Student: How can a binder cover a helical surface where greasy side chains lie among polar ones, when burying a polar group without a partner costs energy? The site is on a nucleotidyltransferase from candidate phyla bacteria, and the binder is a 75-residue minibinder.

Target sequence: MVKDKLRIKDILNSIHNIGVFLEGKYYEDLEGSMLLKSAVMAQLMIIGEAAKNVSEKTKEKYEDIEWKKASSMRDILIHEYFGVEWEIVWDTIKEDLPILEAKLQEIYEETSNDKD

Starting binder: ENFFFPAIGSNELITEEEMRELVRLVFANLGEERVEAAYEAIMDYFKKNKDLGDITWGEFFQYLFEHYQDWLEEQ

Tutor: It has to match both shape and chemistry. Every structure and binding effect we discuss is inferred by computation, not observed. At the start, the binder's second and fourth helices lie against the target stretch from M34 to I46, with its first helix and loops at the margins. Each candidate is compared with the template, meaning the best design so far.

Student: Is the E21I+F65E candidate likely to gain or lose affinity?

Tutor: Likely to lose a great deal. In the template, binder E21 rests against target L35, and binder F65 against target M45. The candidate has no reliable pose. A carboxylate beside methionine may be costly, but the two swaps cannot be judged separately.

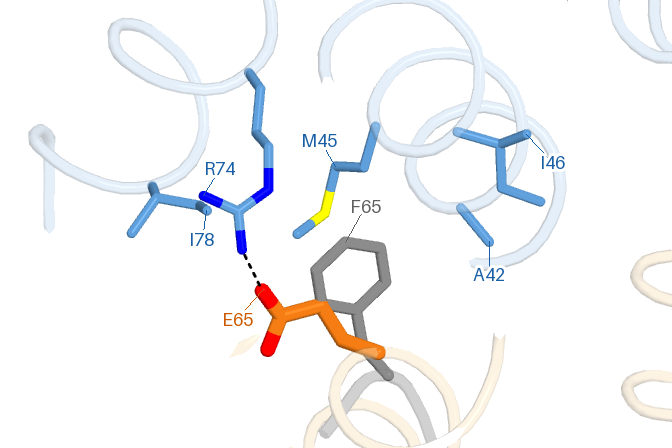
The F65E swap near target A42, M45 and I46, with the old side chain gray, the new one orange and target residues blue. Here and below, any dashes link polar atoms that lie close in one sampled model; the discussion ignores those that don't recur across predictions.

Student: Is L22K expected to enhance or reduce affinity?

Tutor: Expected to reduce it sharply. Binder L22, in the second helix, nestles against target L35, S38 and A39. With lysine, the binding arrangement becomes uncertain, probably because this patch offers nothing to offset a buried charge.

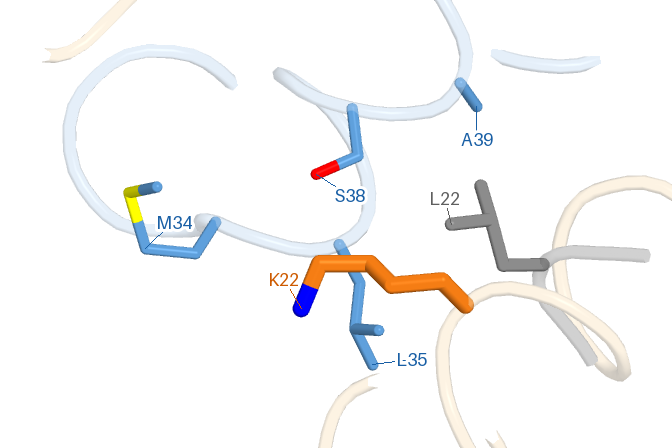
L22K beside target L35, S38 and A39.

Student: Rate F5V as positive, negative or null for predicted affinity.

Tutor: Null, most likely. Binder F5, in the first helix, lies against target M41, M45 and I78, while the shorter valine makes no lasting contact. That packing seems dispensable here. The template keeps F5.

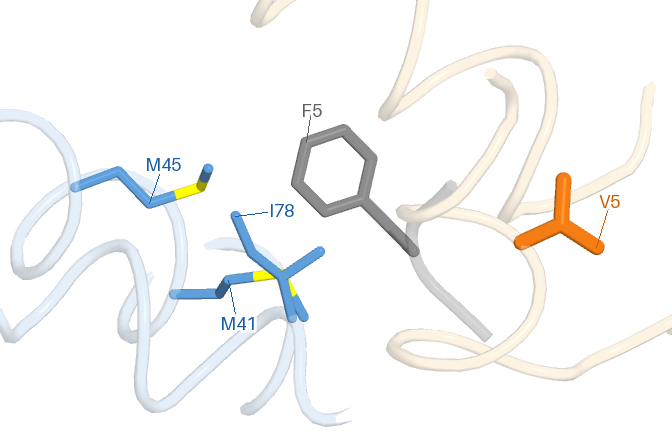
F5V with target M41, M45 and I78.

Student: Where does N29H+F65R stand relative to the template?

Tutor: Behind it, by prediction. Binder N29, in a loop, touches target N13 and hydrogen-bonds to N17, whereas histidine only grazes them. Arginine at 65 still meets target M45 but brings positive charge near target R74, and binder F3 loses target I78. Either the missing hydrogen bond or repulsion could be responsible.

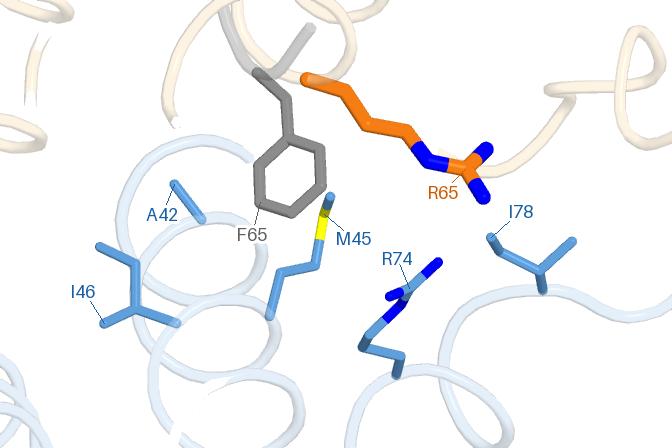
F65R among target M45, R74 and I78.

Student: Would F65M outcompete the template for the target?

Tutor: Yes, plausibly it would. At this fourth-helix position, phenylalanine lies on target M45, while methionine settles against target A42. A flexible, uncharged chain may fit that surface better than a rigid ring, even though binder F3 lets go of target I78. F65M joins the template.

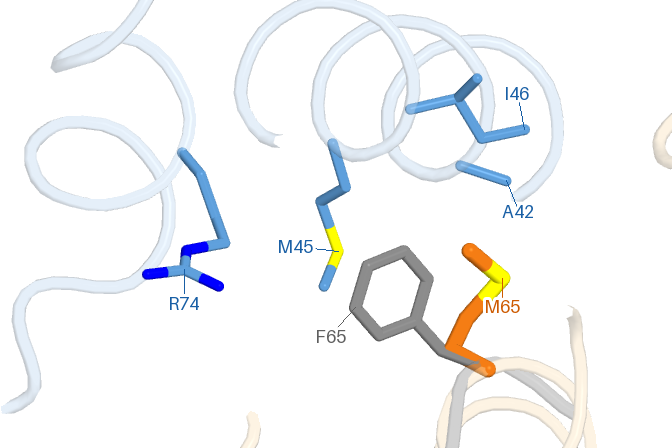
F65M near target A42 and M45.

Student: Is the A7Y candidate a better binder than the template?

Tutor: No, they are predicted to be on par. Binder A7, in the first helix, touches target V84. Tyrosine meets target Y81 instead, and binder I8 loses target S38. This looks like an even trade, and A7 stays.

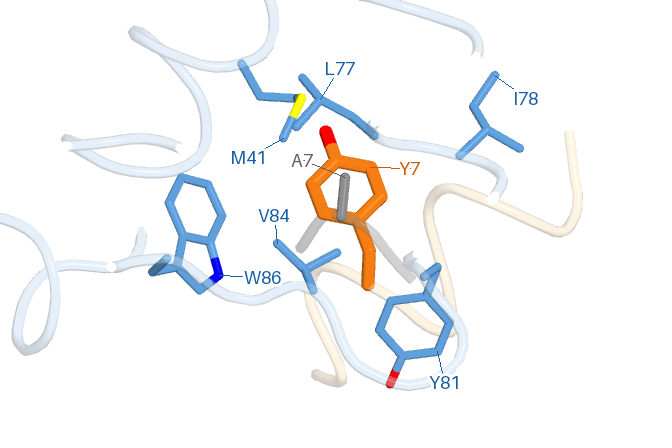
A7Y with target Y81, V84 and W86.

Student: Assess whether L25Y is likely to gain or lose affinity.

Tutor: Likely to lose it. Binder L25, in the second helix, sits against target F21, L35 and A39, and its backbone hydrogen-bonds to target Q43. Tyrosine keeps all of this, so the contacts do not explain the loss. Its bulk or hydroxyl may suit the greasy patch less well.

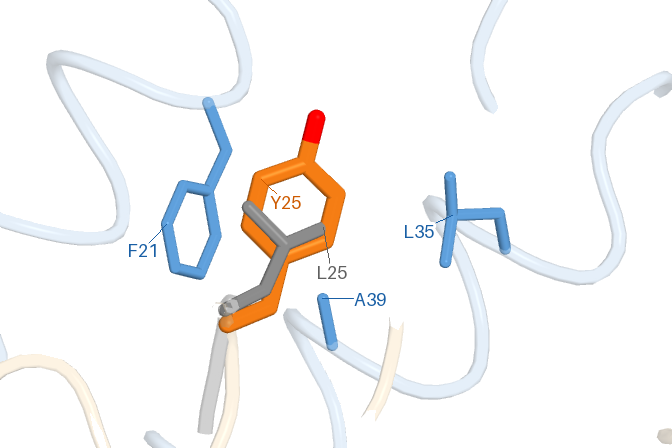
L25Y against target F21, L35 and A39.

Student: Should I expect F61H to enhance or reduce affinity?

Tutor: Expect it to reduce affinity. Binder F61, in the fourth helix, spans target S38, M41, A42 and M45. Histidine keeps the serine and alanine but loses the methionines, although binder I8 picks up target W86. A smaller, more polar ring probably covers this surface poorly.

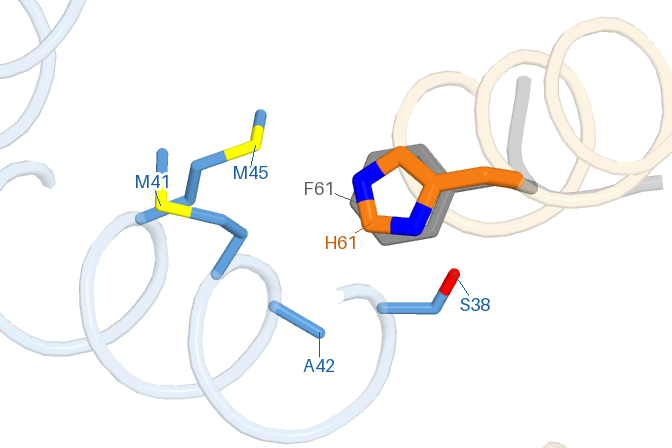
F61H facing target S38, M41, A42 and M45.

Student: How would you rate I8Y: positive, negative or null?

Tutor: Positive for predicted affinity. Binder I8, in a loop, touches target M34 and S38. Tyrosine lies along target M34, K37 and M41 and hydrogen-bonds to S38, including its backbone. Binder F5 also gains target M45 and I78, and binder E12 gains target M34. The ring seems to cover greasy surface while its hydroxyl finds a polar partner. I8Y is carried forward.

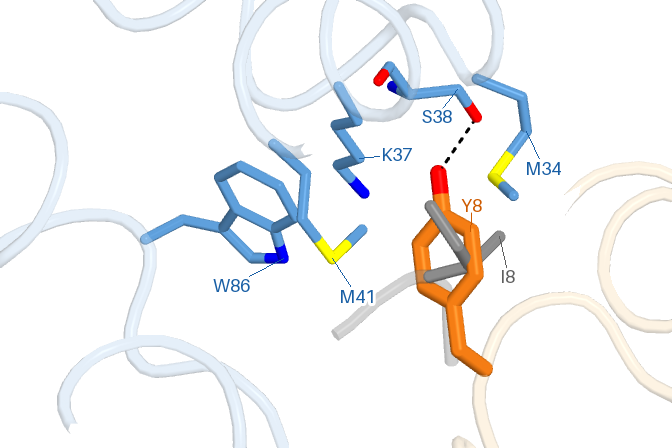
I8Y beside target M34, K37, S38 and M41.

Student: Where do the predictions place E1Q+Q69F against the template?

Tutor: Ahead of it. At the binder's tip, E1 brushes target R74, and glutamine has no stable contact. In the fourth helix, Q69 only skims target E49, while phenylalanine rests on target M45, I46 and E49. The added packing is a plausible cause, but neither swap is tested alone. Both enter the template.

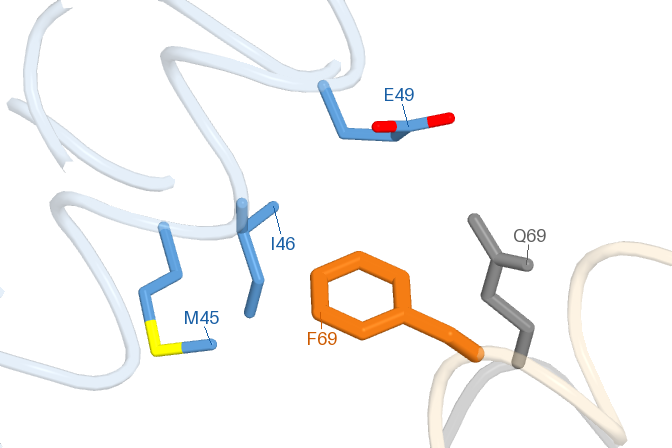
Q69F with target M45, I46 and E49.

Student: Would the W57F candidate outcompete the template?

Tutor: No, it is predicted to lose. Binder W57, in the fourth helix, covers target M34, L35 and S38. Phenylalanine no longer reaches S38, and binder L25 loses target L35. The larger indole may both fill this space and support neighbouring packing.

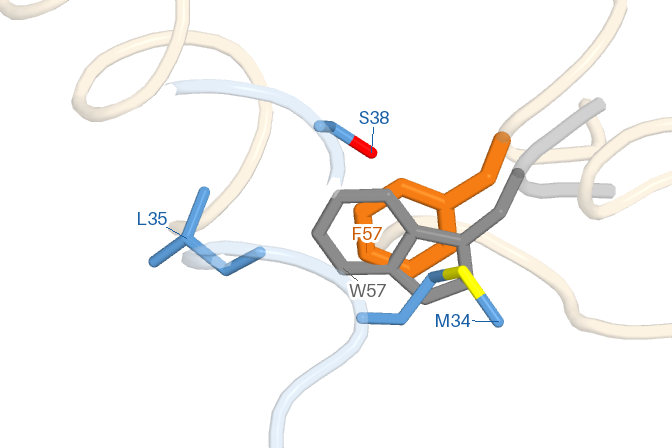
W57F against target M34, L35 and S38.

Student: Does F61T make a better binder than the template?

Tutor: No, a poorer one, as modelled. Where binder F61 stretches across target S38, M41, A42 and M45, threonine just brushes S38. Binder M65 gains target I46, apparently without making up the difference. Together with histidine, this suggests that position 61 needs a large nonpolar side chain.

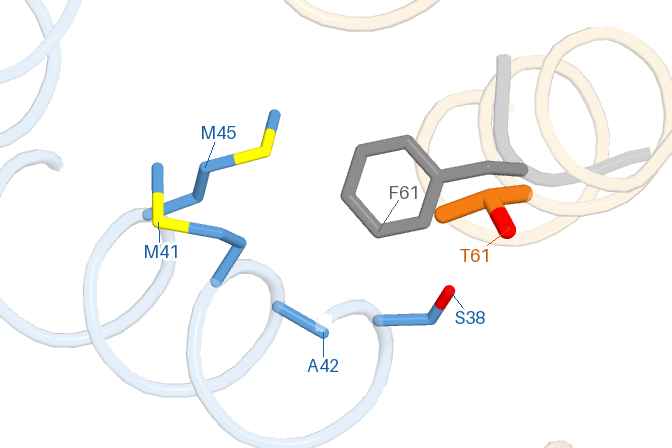
F61T facing target S38, M41, A42 and M45.

Student: Is Y68M likely to gain or lose affinity?

Tutor: Likely neither; affinity probably holds. Tyrosine and methionine both meet target I46 from the fourth helix. Binder L72 gains I46 too, while binder Y8 loses target W86 and binder F61 loses target A42 and M45. The changes may cancel, and a ring seems optional at 68. Y68 stays.

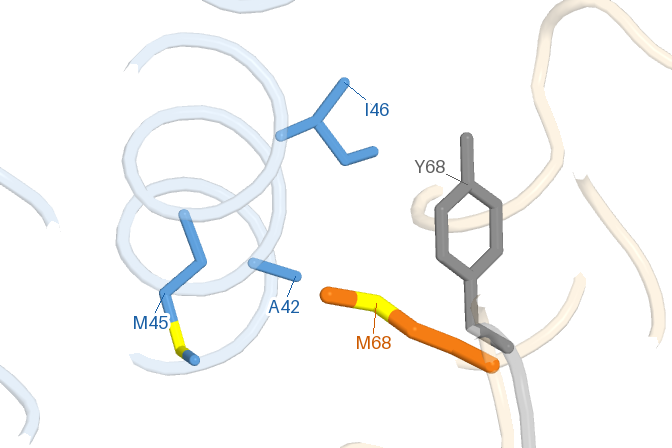
Y68M near target A42, M45 and I46.

Student: Is F69I expected to be enhancing or reducing?

Tutor: Expected to reduce affinity. Binder F69 reaches target M45, I46 and E49, but isoleucine holds no consistent contact. Being greasy seems insufficient without the ring's reach, which fits the weak contact glutamine makes there.

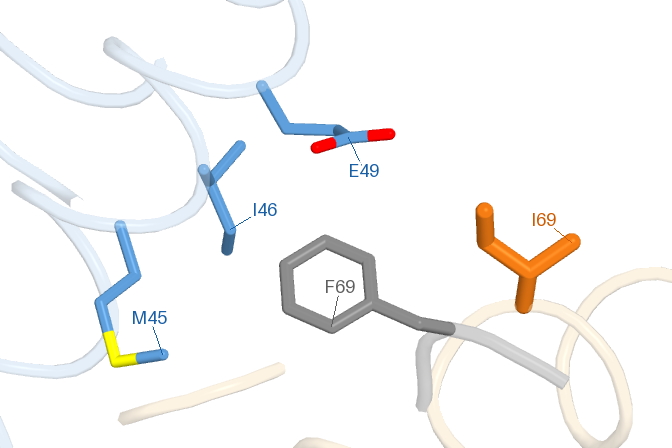
F69I with target M45, I46 and E49.

Student: Rate V26M for its predicted effect on affinity.

Tutor: Strongly negative, most likely. Binder V26, in the second helix, sits on target A42, as does methionine. However, the backbone hydrogen bond from binder L25 to target Q43 disappears, binder Y8 loses target W86, and binder F69 loses target M45. The longer chain may wedge a tight interface apart.

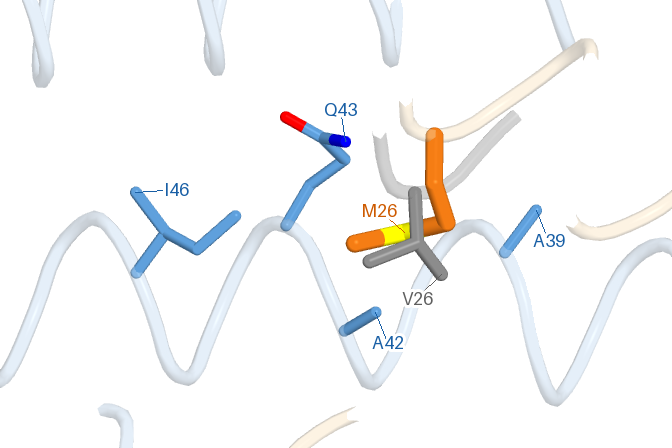
V26M beside target A39, A42 and Q43.

Student: Where does N29Y stand relative to the template?

Tutor: Far behind, in the predictions. Binder N29 touches target N13 and hydrogen-bonds to N17, while tyrosine engages nothing steadily. Histidine also misses that bond, so a compact amide appears to suit this polar corner better than a ring.

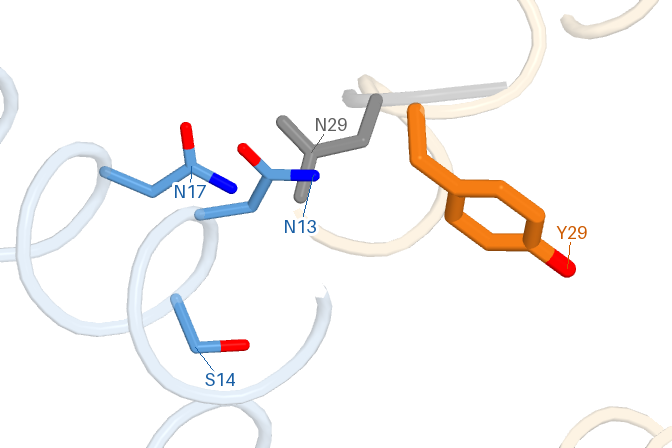
N29Y near target N13, S14 and N17.

Student: Would E12N+L25Y outcompete the template?

Tutor: No, plausibly it would lose. Binder E12, in a loop, rests on target M34, which asparagine hardly reaches. Tyrosine again keeps the contacts of binder L25. Elsewhere, binder Y8 loses target W86 and its bond to the S38 backbone, and binder V26 loses target A42. Since L25Y alone is unfavorable, the effect of E12N remains unclear.

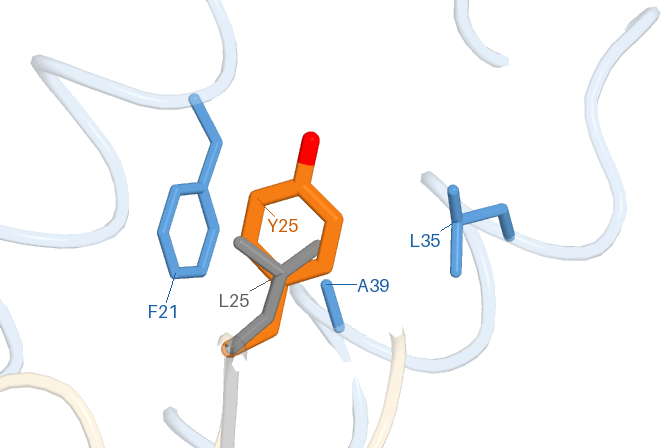
L25Y, from the E12N+L25Y candidate, with target F21, L35 and A39.

Student: Is E12F+L22F a better binder than the template?

Tutor: No, it is predicted to be much poorer. The template has binder E12 on target M34 and binder L22 on target L35, S38 and A39, but the candidate finds no dependable pose. A ring may overcrowd position 22, though E12F could also be responsible.

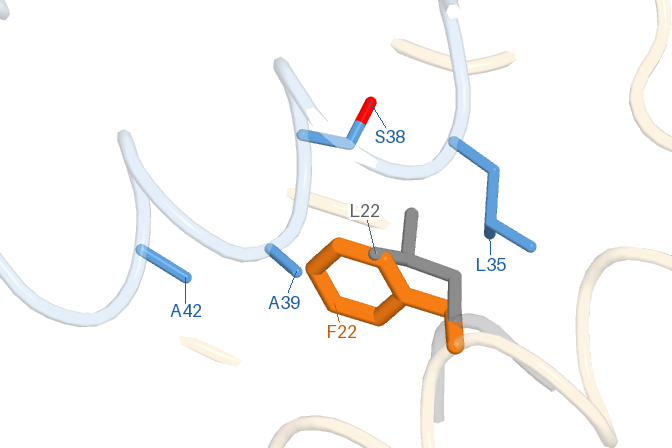
L22F among target L35, S38, A39 and A42.

Student: Assess whether F4L is likely to gain or lose affinity.

Tutor: Likely neither. Binder F4, in the first helix, only skirts target I78, and leucine similarly skirts target M41. Binder Y8 loses target W86 with no evident penalty. Position 4 seems peripheral, and F4 stays.

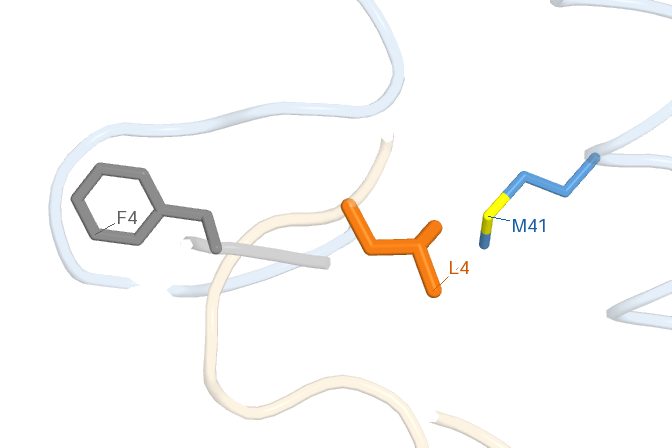
F4L near target M41, with the old binder laid onto the new pose.

Student: Which design comes out best overall?

Tutor: The one carrying E1Q+I8Y+F65M+Q69F. It is predicted to bind far better than the starting design, and its modelled interface is confident.

Final binder: QNFFFPAYGSNELITEEEMRELVRLVFANLGEERVEAAYEAIMDYFKKNKDLGDITWGEFFQYLMEHYFDWLEEQ

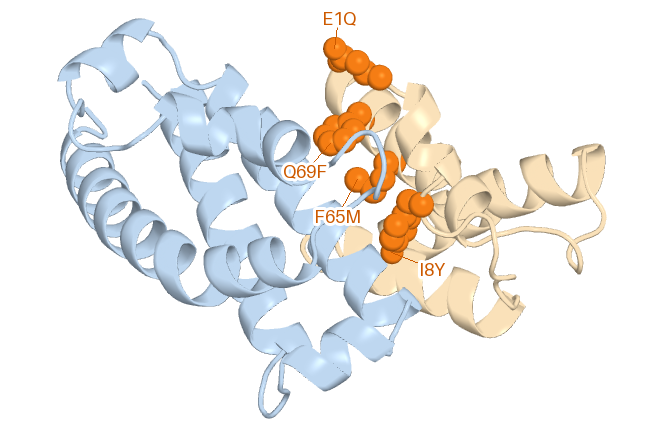
The whole final complex, with the target pale blue, the binder pale orange and side chains that differ from the start as orange spheres.

Student: What does this target want from a binder?

Tutor: The predictions favor closely fitted nonpolar side chains along the target helix from M34 to I46. From the binder's second helix, that means leucines at 22 and 25 around target L35 and A39, and a small valine at 26 against target A42. From the fourth, it means tryptophan at 57, phenylalanine at 61, flexible methionine at 65 and a far-reaching phenylalanine at 69, together covering the target's methionines and I46.

They also favor polar groups with partners: binder Y8 bonding to target S38, binder N29 to target N17, and the binder L25 backbone to target Q43. Positions 4, 5, 7 and 68 tolerate the swaps tried.

They disfavor charge at 22, extra bulk at 25 and 26, a ring at 29, and smaller side chains at 57, 61 and 69. Charge at 65 and a ring at 22 also look best avoided, though that evidence comes only from paired swaps.